Researcher: How does a nanobody grip a surface that mixes exposed nonpolar side chains with charges of both signs? Our site, a set of strands and a short loop on a DUF6702 family protein from Rheinheimera, poses that problem.

Target: MRWIFAFVFSLLPLASQAHQLNAAVTTVLFNPRSGQLEIMHKFFVHDAEHALRHLRKEAGAAHQHGAVDLLQNEHNRMQFADYVTTEFELQWLFAEGTKPVSLTLLGAEVDGNNLWVYQEASPDTSAIGLKIRQNSLHQFWAKQVNLVNVEKDGKVRSLEFRKGQSWQQLLF

Starting nanobody: QVQLVESGGGLVQPGGRLRLSCAASGFTSDILEMQWYRQSPGTERELVAAIRRLPGRTDYGDSVKGRFTISRDNAKTTVYLEMNSLKPEDTATYYCSARDRIGYYWGRGTQVTVSS

Folding the sequences together gives this model.
Amino acid sequence: MRWIFAFVFSLLPLASQAHQLNAAVTTVLFNPRSGQLEIMHKFFVHDAEHALRHLRKEAGAAHQHGAVDLLQNEHNRMQFADYVTTEFELQWLFAEGTKPVSLTLLGAEVDGNNLWVYQEASPDTSAIGLKIRQNSLHQFWAKQVNLVNVEKDGKVRSLEFRKGQSWQQLLF
Amino acid sequence: QVQLVESGGGLVQPGGRLRLSCAASGFTSDILEMQWYRQSPGTERELVAAIRRLPGRTDYGDSVKGRFTISRDNAKTTVYLEMNSLKPEDTATYYCSARDRIGYYWGRGTQVTVSS
């Protein structure tokens, strides 16, 4: 191929650019062996580092743009994890009313090209469903898609959250 | 295709040690938990140990607590079982198991025999 790399870059990677820049996956697992509700968020490390840099600028720490490295710096990982806890929420859905799920942040880790953020909760066996909000990264990227997979009783139910979408629900 | 391959079983004297390994391959989604189970002839399969993707979350069967340790590699595709202070009642076929978003998977097992 002898043509300009710019043409190749503009045509070939549209789906790849969207995937690399605009996707995250959250698993909400009702673990029958442990009896816990396990929440695992998976972000691209690059997206999390960009978001952290922007979050620091918004907080008035603009003179400290460096050192957003997530692999070597637990403080940076936990700062991003704290941000995720403000943007992700679950509520138990009952026949009448809802109740917030009490999520505990366990930590975050880099694994390959992904940053994982971990949370846990005790399930409420009387609930008939969940209400879910996953707004992570929507303030930074208009095309961000947050996939949430709810895994219960051998079944997987999926919801997509795009900018401008807030609460969604699913019945068990 | 998903595979779980156990290794490290064998014959050992009471009070001895063994280290089992289980290598996972062919998973198309993230592994969320890996486990060791064991079964002796005439018994039901029982949980020995589990390690969840969630950090610091390990579980042990009552009969092995304090003697066995489950761990995994940084890539989270190989799980280990360090077995210390082995007893004749630990004699069993040890099975590796893993769970991803799609289902549960099992290895073929490795024999551990504790005998003088």

Modeller: Burying nonpolar surface generally pays, provided nearby charges keep a partner or access to water. All structures and effects here come from calculation, with no experiment behind them. Numbering is sequential along each chain, not an antibody scheme, and each mutant is compared with the baseline, the best design so far.

Researcher: In the binder's CDR2, Arg53 lies against the target's Met40, Trp116 and Tyr118, hydrogen-bonds to that tyrosine and forms a salt bridge with Asp111. What does Arg53→Gln do?

Modeller: It is predicted to weaken binding greatly, and no reliable pose emerges. Glutamine is shorter and neutral, so it probably cannot both cover that patch and pair with the aspartate.

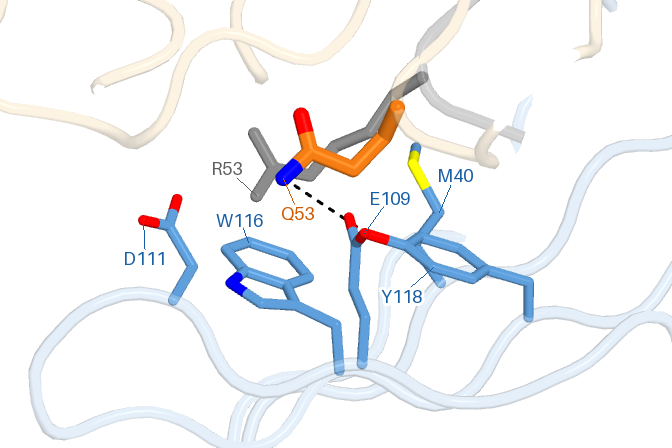
Arg53→Gln near Met40, Asp111, Trp116 and Tyr118, with the old side chain gray, the new one orange and target residues blue. Dashes in these pictures mark polar contacts in a single prediction; the description keeps to bonds found in a majority of the models.

Researcher: Its neighbor Arg52 forms salt bridges with the target's Glu38 and Glu120, touches Ser34 and sits near the like-charged Arg33. What about Arg52→Lys?

Modeller: A large predicted loss, with no trustworthy placement of the nanobody. Lysine keeps the charge, so arginine's reach or its broad, hydrogen-bonding guanidinium group may be what matters.

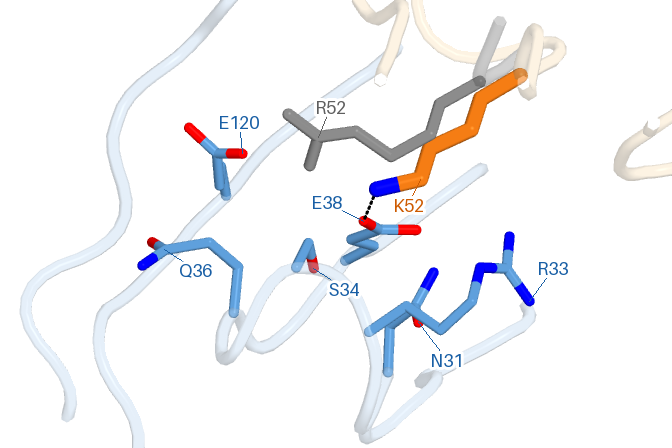
Arg52→Lys beside the target's Arg33, Ser34, Glu38 and Glu120.

Researcher: In CDR1, Glu33 hydrogen-bonds to the target's Asn31 and rests against its Arg33 in a salt bridge. How does Glu33→Asn fare?

Modeller: It is expected to reduce affinity sharply, and the complex cannot be modelled with confidence. Asparagine can hydrogen-bond, but it is shorter and offers the arginine no countercharge, a likely cause.

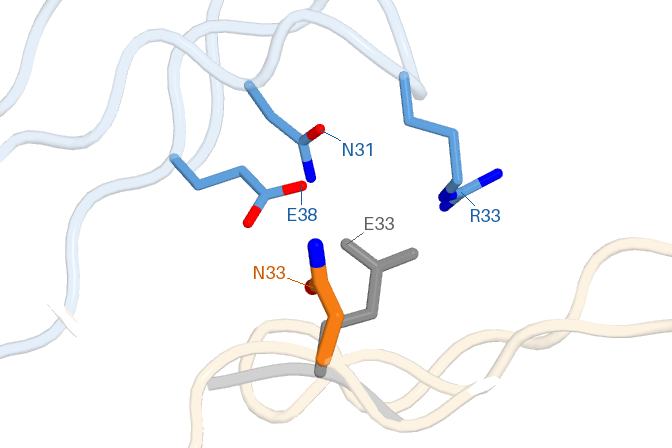
Glu33→Asn, overlaid on the earlier design's pose, near the target's Asn31, Arg33 and Glu38.

Researcher: CDR2's Arg57 contacts the target's Leu106 and Glu120, making a salt bridge with the latter. And Arg57→Gln?

Modeller: That is expected to hurt badly. Gln57 holds no consistent contact. Although the binder's Leu32 gains the target's Trp116, Leu54 loses Met40 and Glu120, and Arg52 loses Ser34. The salt bridge may help seat the whole loop.

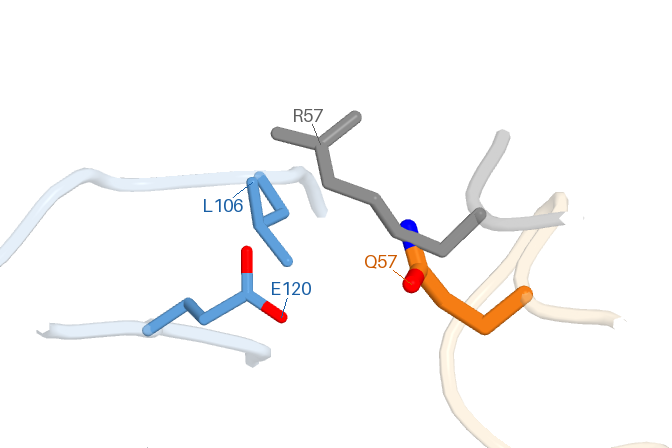
Arg57→Gln with the target's Leu106 and Glu120.

Researcher: Leu32 in CDR1 touches only the target's Met40. What happens with Leu32→Tyr?

Modeller: It is predicted to strengthen binding and becomes the baseline. Tyr32 keeps Met40, reaches Thr27 and Glu151, and hydrogen-bonds to that glutamate, while CDR3's Arg101 loses the target's Asn149. The ring plausibly covers more surface while placing its hydroxyl at a polar edge.

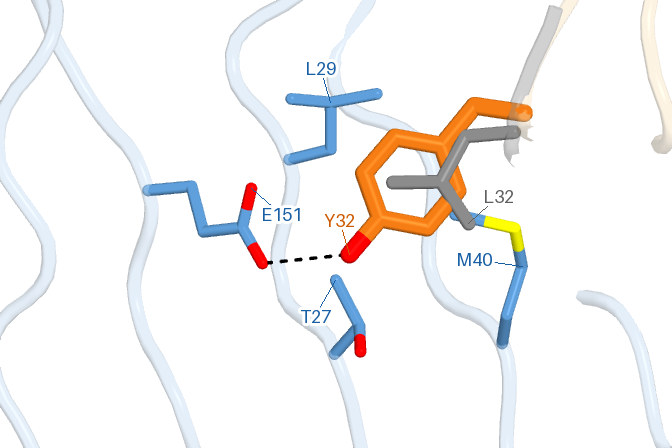
Leu32→Tyr among the target's Thr27, Leu29, Met40 and Glu151.

Researcher: The binder's Arg53 still spans Met40, Trp116 and Tyr118 and pairs with Asp111. How about Arg53→Phe?

Modeller: Binding is predicted to weaken severely, with no dependable pose. A ring might seem suited to those aromatic neighbors, but like glutamine it cannot form the salt bridge. Both results suggest a need for a long, positive side chain.

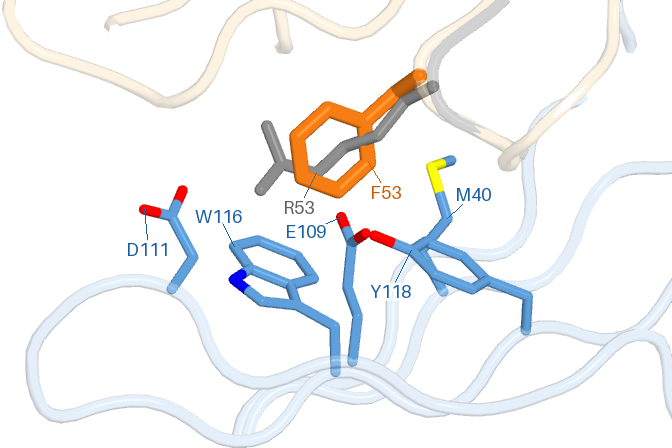
Arg53→Phe near the target's Met40, Asp111, Trp116 and Tyr118.

Researcher: What does Glu33→Trp do in place of the binder's polar links to the target's Asn31 and Arg33?

Modeller: It brings a large predicted loss. Trp33 lies against Leu29, Asn31 and Arg33, but the hydrogen bond and salt bridge vanish, as does the binder's Asp59 salt bridge to Arg33. Extra packing apparently cannot repay leaving that arginine without its acidic partners.

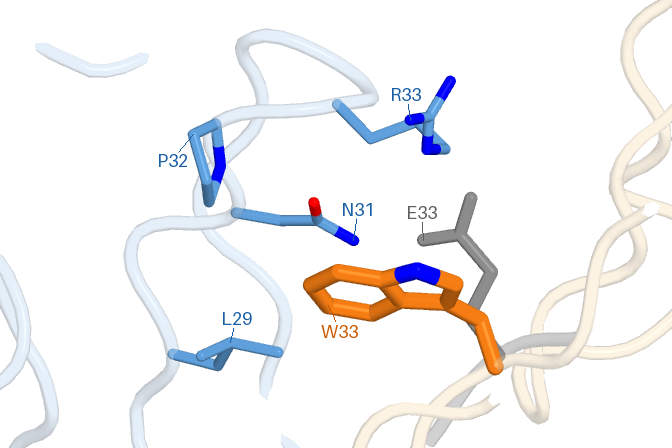
Glu33→Trp beside the target's Leu29, Asn31, Pro32 and Arg33.

Researcher: And Glu33→Thr, a small polar residue facing the same Asn31 and Arg33?

Modeller: Affinity is expected to fall steeply, and the pose is uncertain. Asparagine, tryptophan and threonine differ widely in size, but all lack negative charge, which points to the salt bridge.

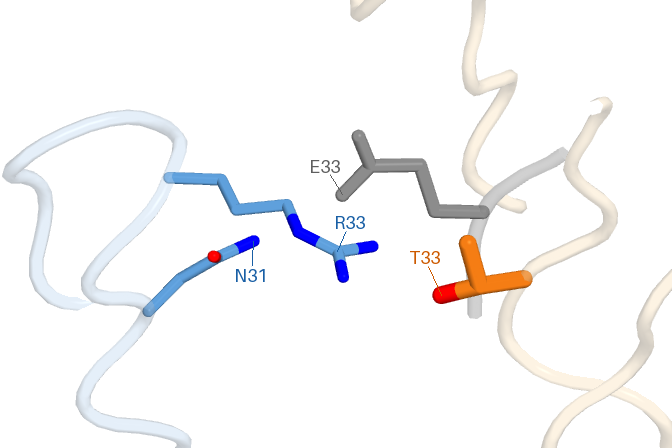
Glu33→Thr with the target's Asn31 and Arg33.

Researcher: In this baseline, CDR2's Pro55 rests on the target's Leu106 and Tyr118. What follows from Pro55→Phe?

Modeller: A predicted gain, which is carried forward. Phe55 keeps both contacts and adds Gly107, probably covering this nonpolar patch more fully. The binder's Leu47 also meets the target's Arg33, and Arg53 now hydrogen-bonds to Tyr118 through backbone. Arg52 trades its Glu120 salt bridge for a hydrogen bond to Gln36, and Leu54 loses Met40.

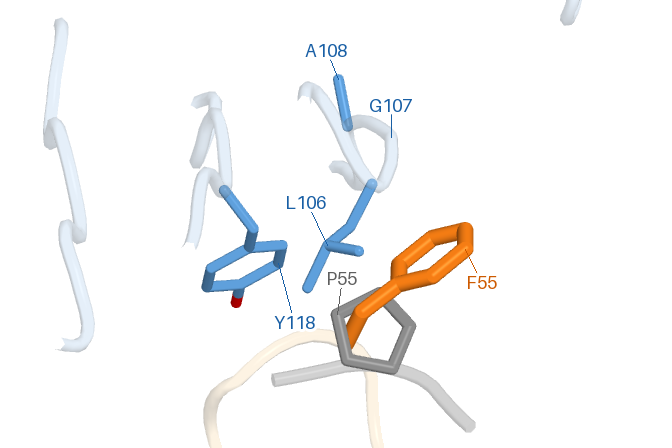
Pro55→Phe by the target's Leu106, Gly107, Ala108 and Tyr118.

Researcher: Next door, the binder's Leu54 sits against the target's Glu38, Leu106 and Tyr118. What of Leu54→Met?

Modeller: It is expected to hurt considerably. Met54 keeps Glu38 and Tyr118 but loses Leu106. Phe55 gains some contacts, yet Arg53 loses Met40 and its backbone hydrogen bond, and Arg52 loses Gln36. Leucine's branched shape may hold the loop in a way that flexible methionine cannot.

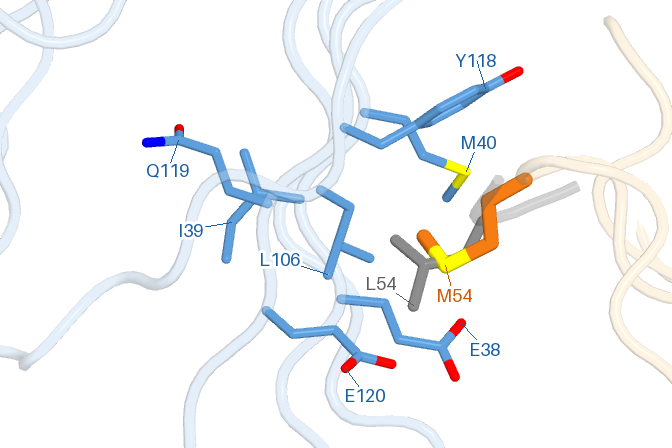
Leu54→Met near the target's Glu38, Met40, Leu106 and Tyr118.

Researcher: CDR3's Arg99 now only grazes the target's stretch from Leu29 to Pro32. How does Arg99→Phe compare?

Modeller: This substitution is expected to enhance affinity, so it joins the baseline. Phe99 settles on Pro32, the binder's Gln35 and Ala50 meet the target's Arg33, and framework Lys76 gains a salt bridge to Asp111, though Arg52 loses Gln36. Aromatic rings pack well on proline, and removing a positive charge near Arg33 may also contribute.

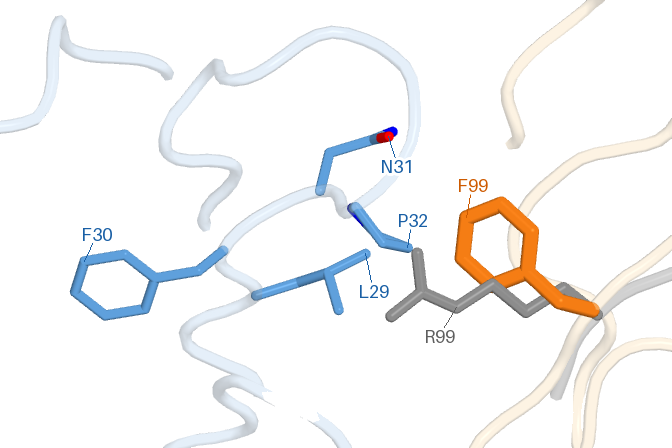
Arg99→Phe alongside the target's Leu29, Phe30, Asn31 and Pro32.

Researcher: The binder's Leu54 still touches Glu38, Leu106 and Tyr118. What is the effect of Leu54→Arg?

Modeller: It is predicted to weaken binding. Arg54 forms salt bridges with Glu109 and Asp111 and lies on Trp116 and Tyr118, but leaves Glu38 and Leu106. In CDR1, Asp30 loses the target's Lys42 and Trp116, and Tyr32 loses Thr27. As with methionine, giving up leucine's fit seems to unsettle other contacts.

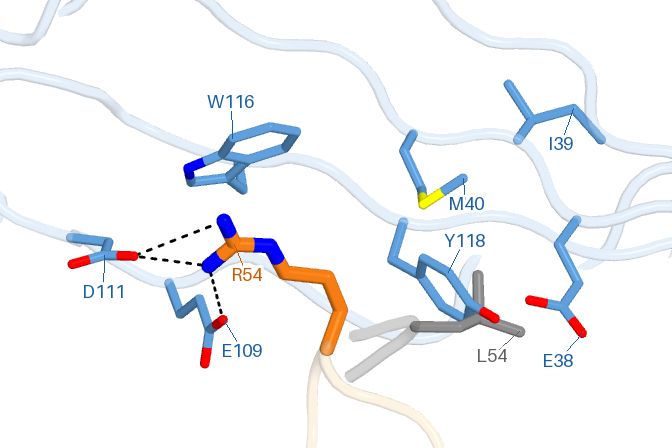
Leu54→Arg among the target's Glu38, Glu109, Asp111, Trp116 and Tyr118.

Researcher: Tyr104 in CDR3 just brushes the target's Pro32 and Arg33. What about Tyr104→Leu?

Modeller: Predicted binding is essentially unchanged, and the baseline keeps tyrosine. Leu104 makes no lasting contact, while Phe99 picks up the target's Leu29. Position 104 looks peripheral.

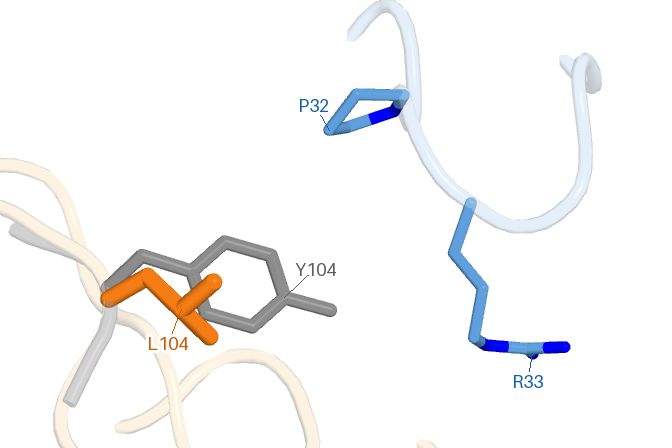
Tyr104→Leu near the target's Pro32 and Arg33.

Researcher: CDR1's Asp30 forms a salt bridge with the target's Lys42 and touches Trp116. And Asp30→Ala?

Modeller: That is expected to reduce affinity, though less than the substitutions at Glu33. Ala30 holds neither contact, presumably because a methyl group has neither the charge nor the reach.

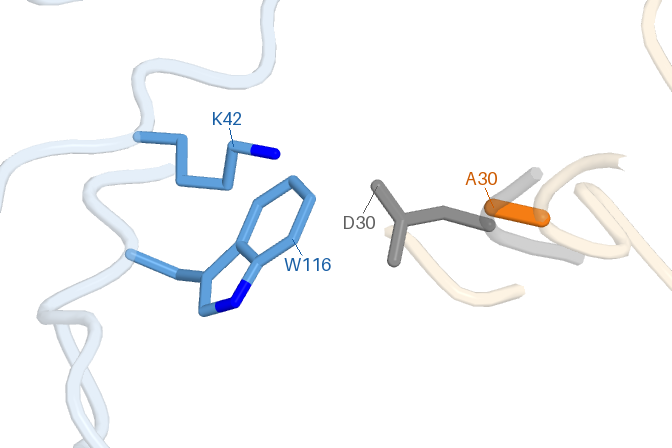
Asp30→Ala with the target's Lys42 and Trp116.

Researcher: The binder's Phe55 now covers the target's Leu106, Gly107, Ala108 and Tyr118. What does Phe55→Met do?

Modeller: It is expected to make little difference, so phenylalanine stays. Met55 covers the same residues, suggesting that this patch rewards nonpolar bulk and does not require a ring.

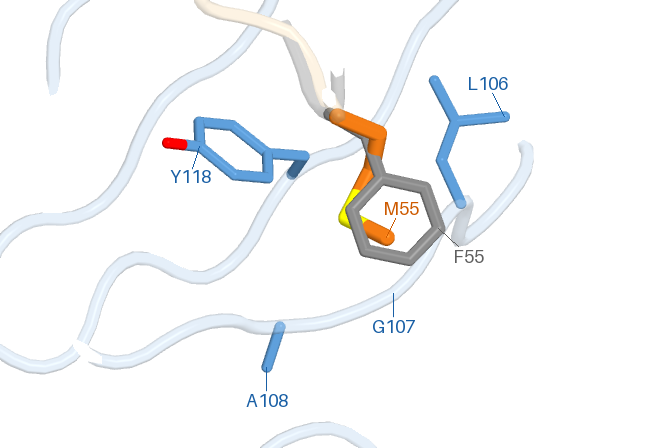
Phe55→Met by the target's Leu106, Gly107, Ala108 and Tyr118.

Researcher: Which design comes out best overall?

Modeller: The one carrying Leu32→Tyr/Pro55→Phe/Arg99→Phe. It has a confidently modelled interface and a large predicted gain over the start.

Final nanobody: QVQLVESGGGLVQPGGRLRLSCAASGFTSDIYEMQWYRQSPGTERELVAAIRRLFGRTDYGDSVKGRFTISRDNAKTTVYLEMNSLKPEDTATYYCSAFDRIGYYWGRGTQVTVSS

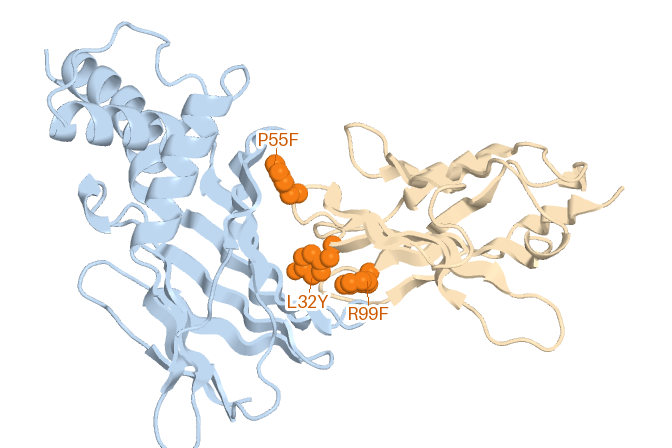
The whole final complex, with the target pale blue, the binder pale orange and side chains that differ from the start as orange spheres.

Researcher: What does this target want from a binder?

Modeller: The predictions favor matched charges with well-fitted nonpolar side chains among them. The binder's Glu33 pairs with the target's Arg33, and its Asp30 with Lys42. Its arginines at 52, 53 and 57 pair with Glu38, Asp111 and Glu120, respectively.

For packing, they favor tyrosine at binder position 32 to span Met40 and Glu151, leucine at 54 against Leu106 and Tyr118, phenylalanine or methionine at 55 on that same patch, and phenylalanine at 99 against Pro32. Position 104 tolerates leucine.

They argue against neutralizing those paired charges, and against assuming that similar residues are interchangeable: lysine at 52 and methionine at 54 both bring large predicted losses. The predicted gains come from enlarging modest packing contacts or replacing a barely engaged charge.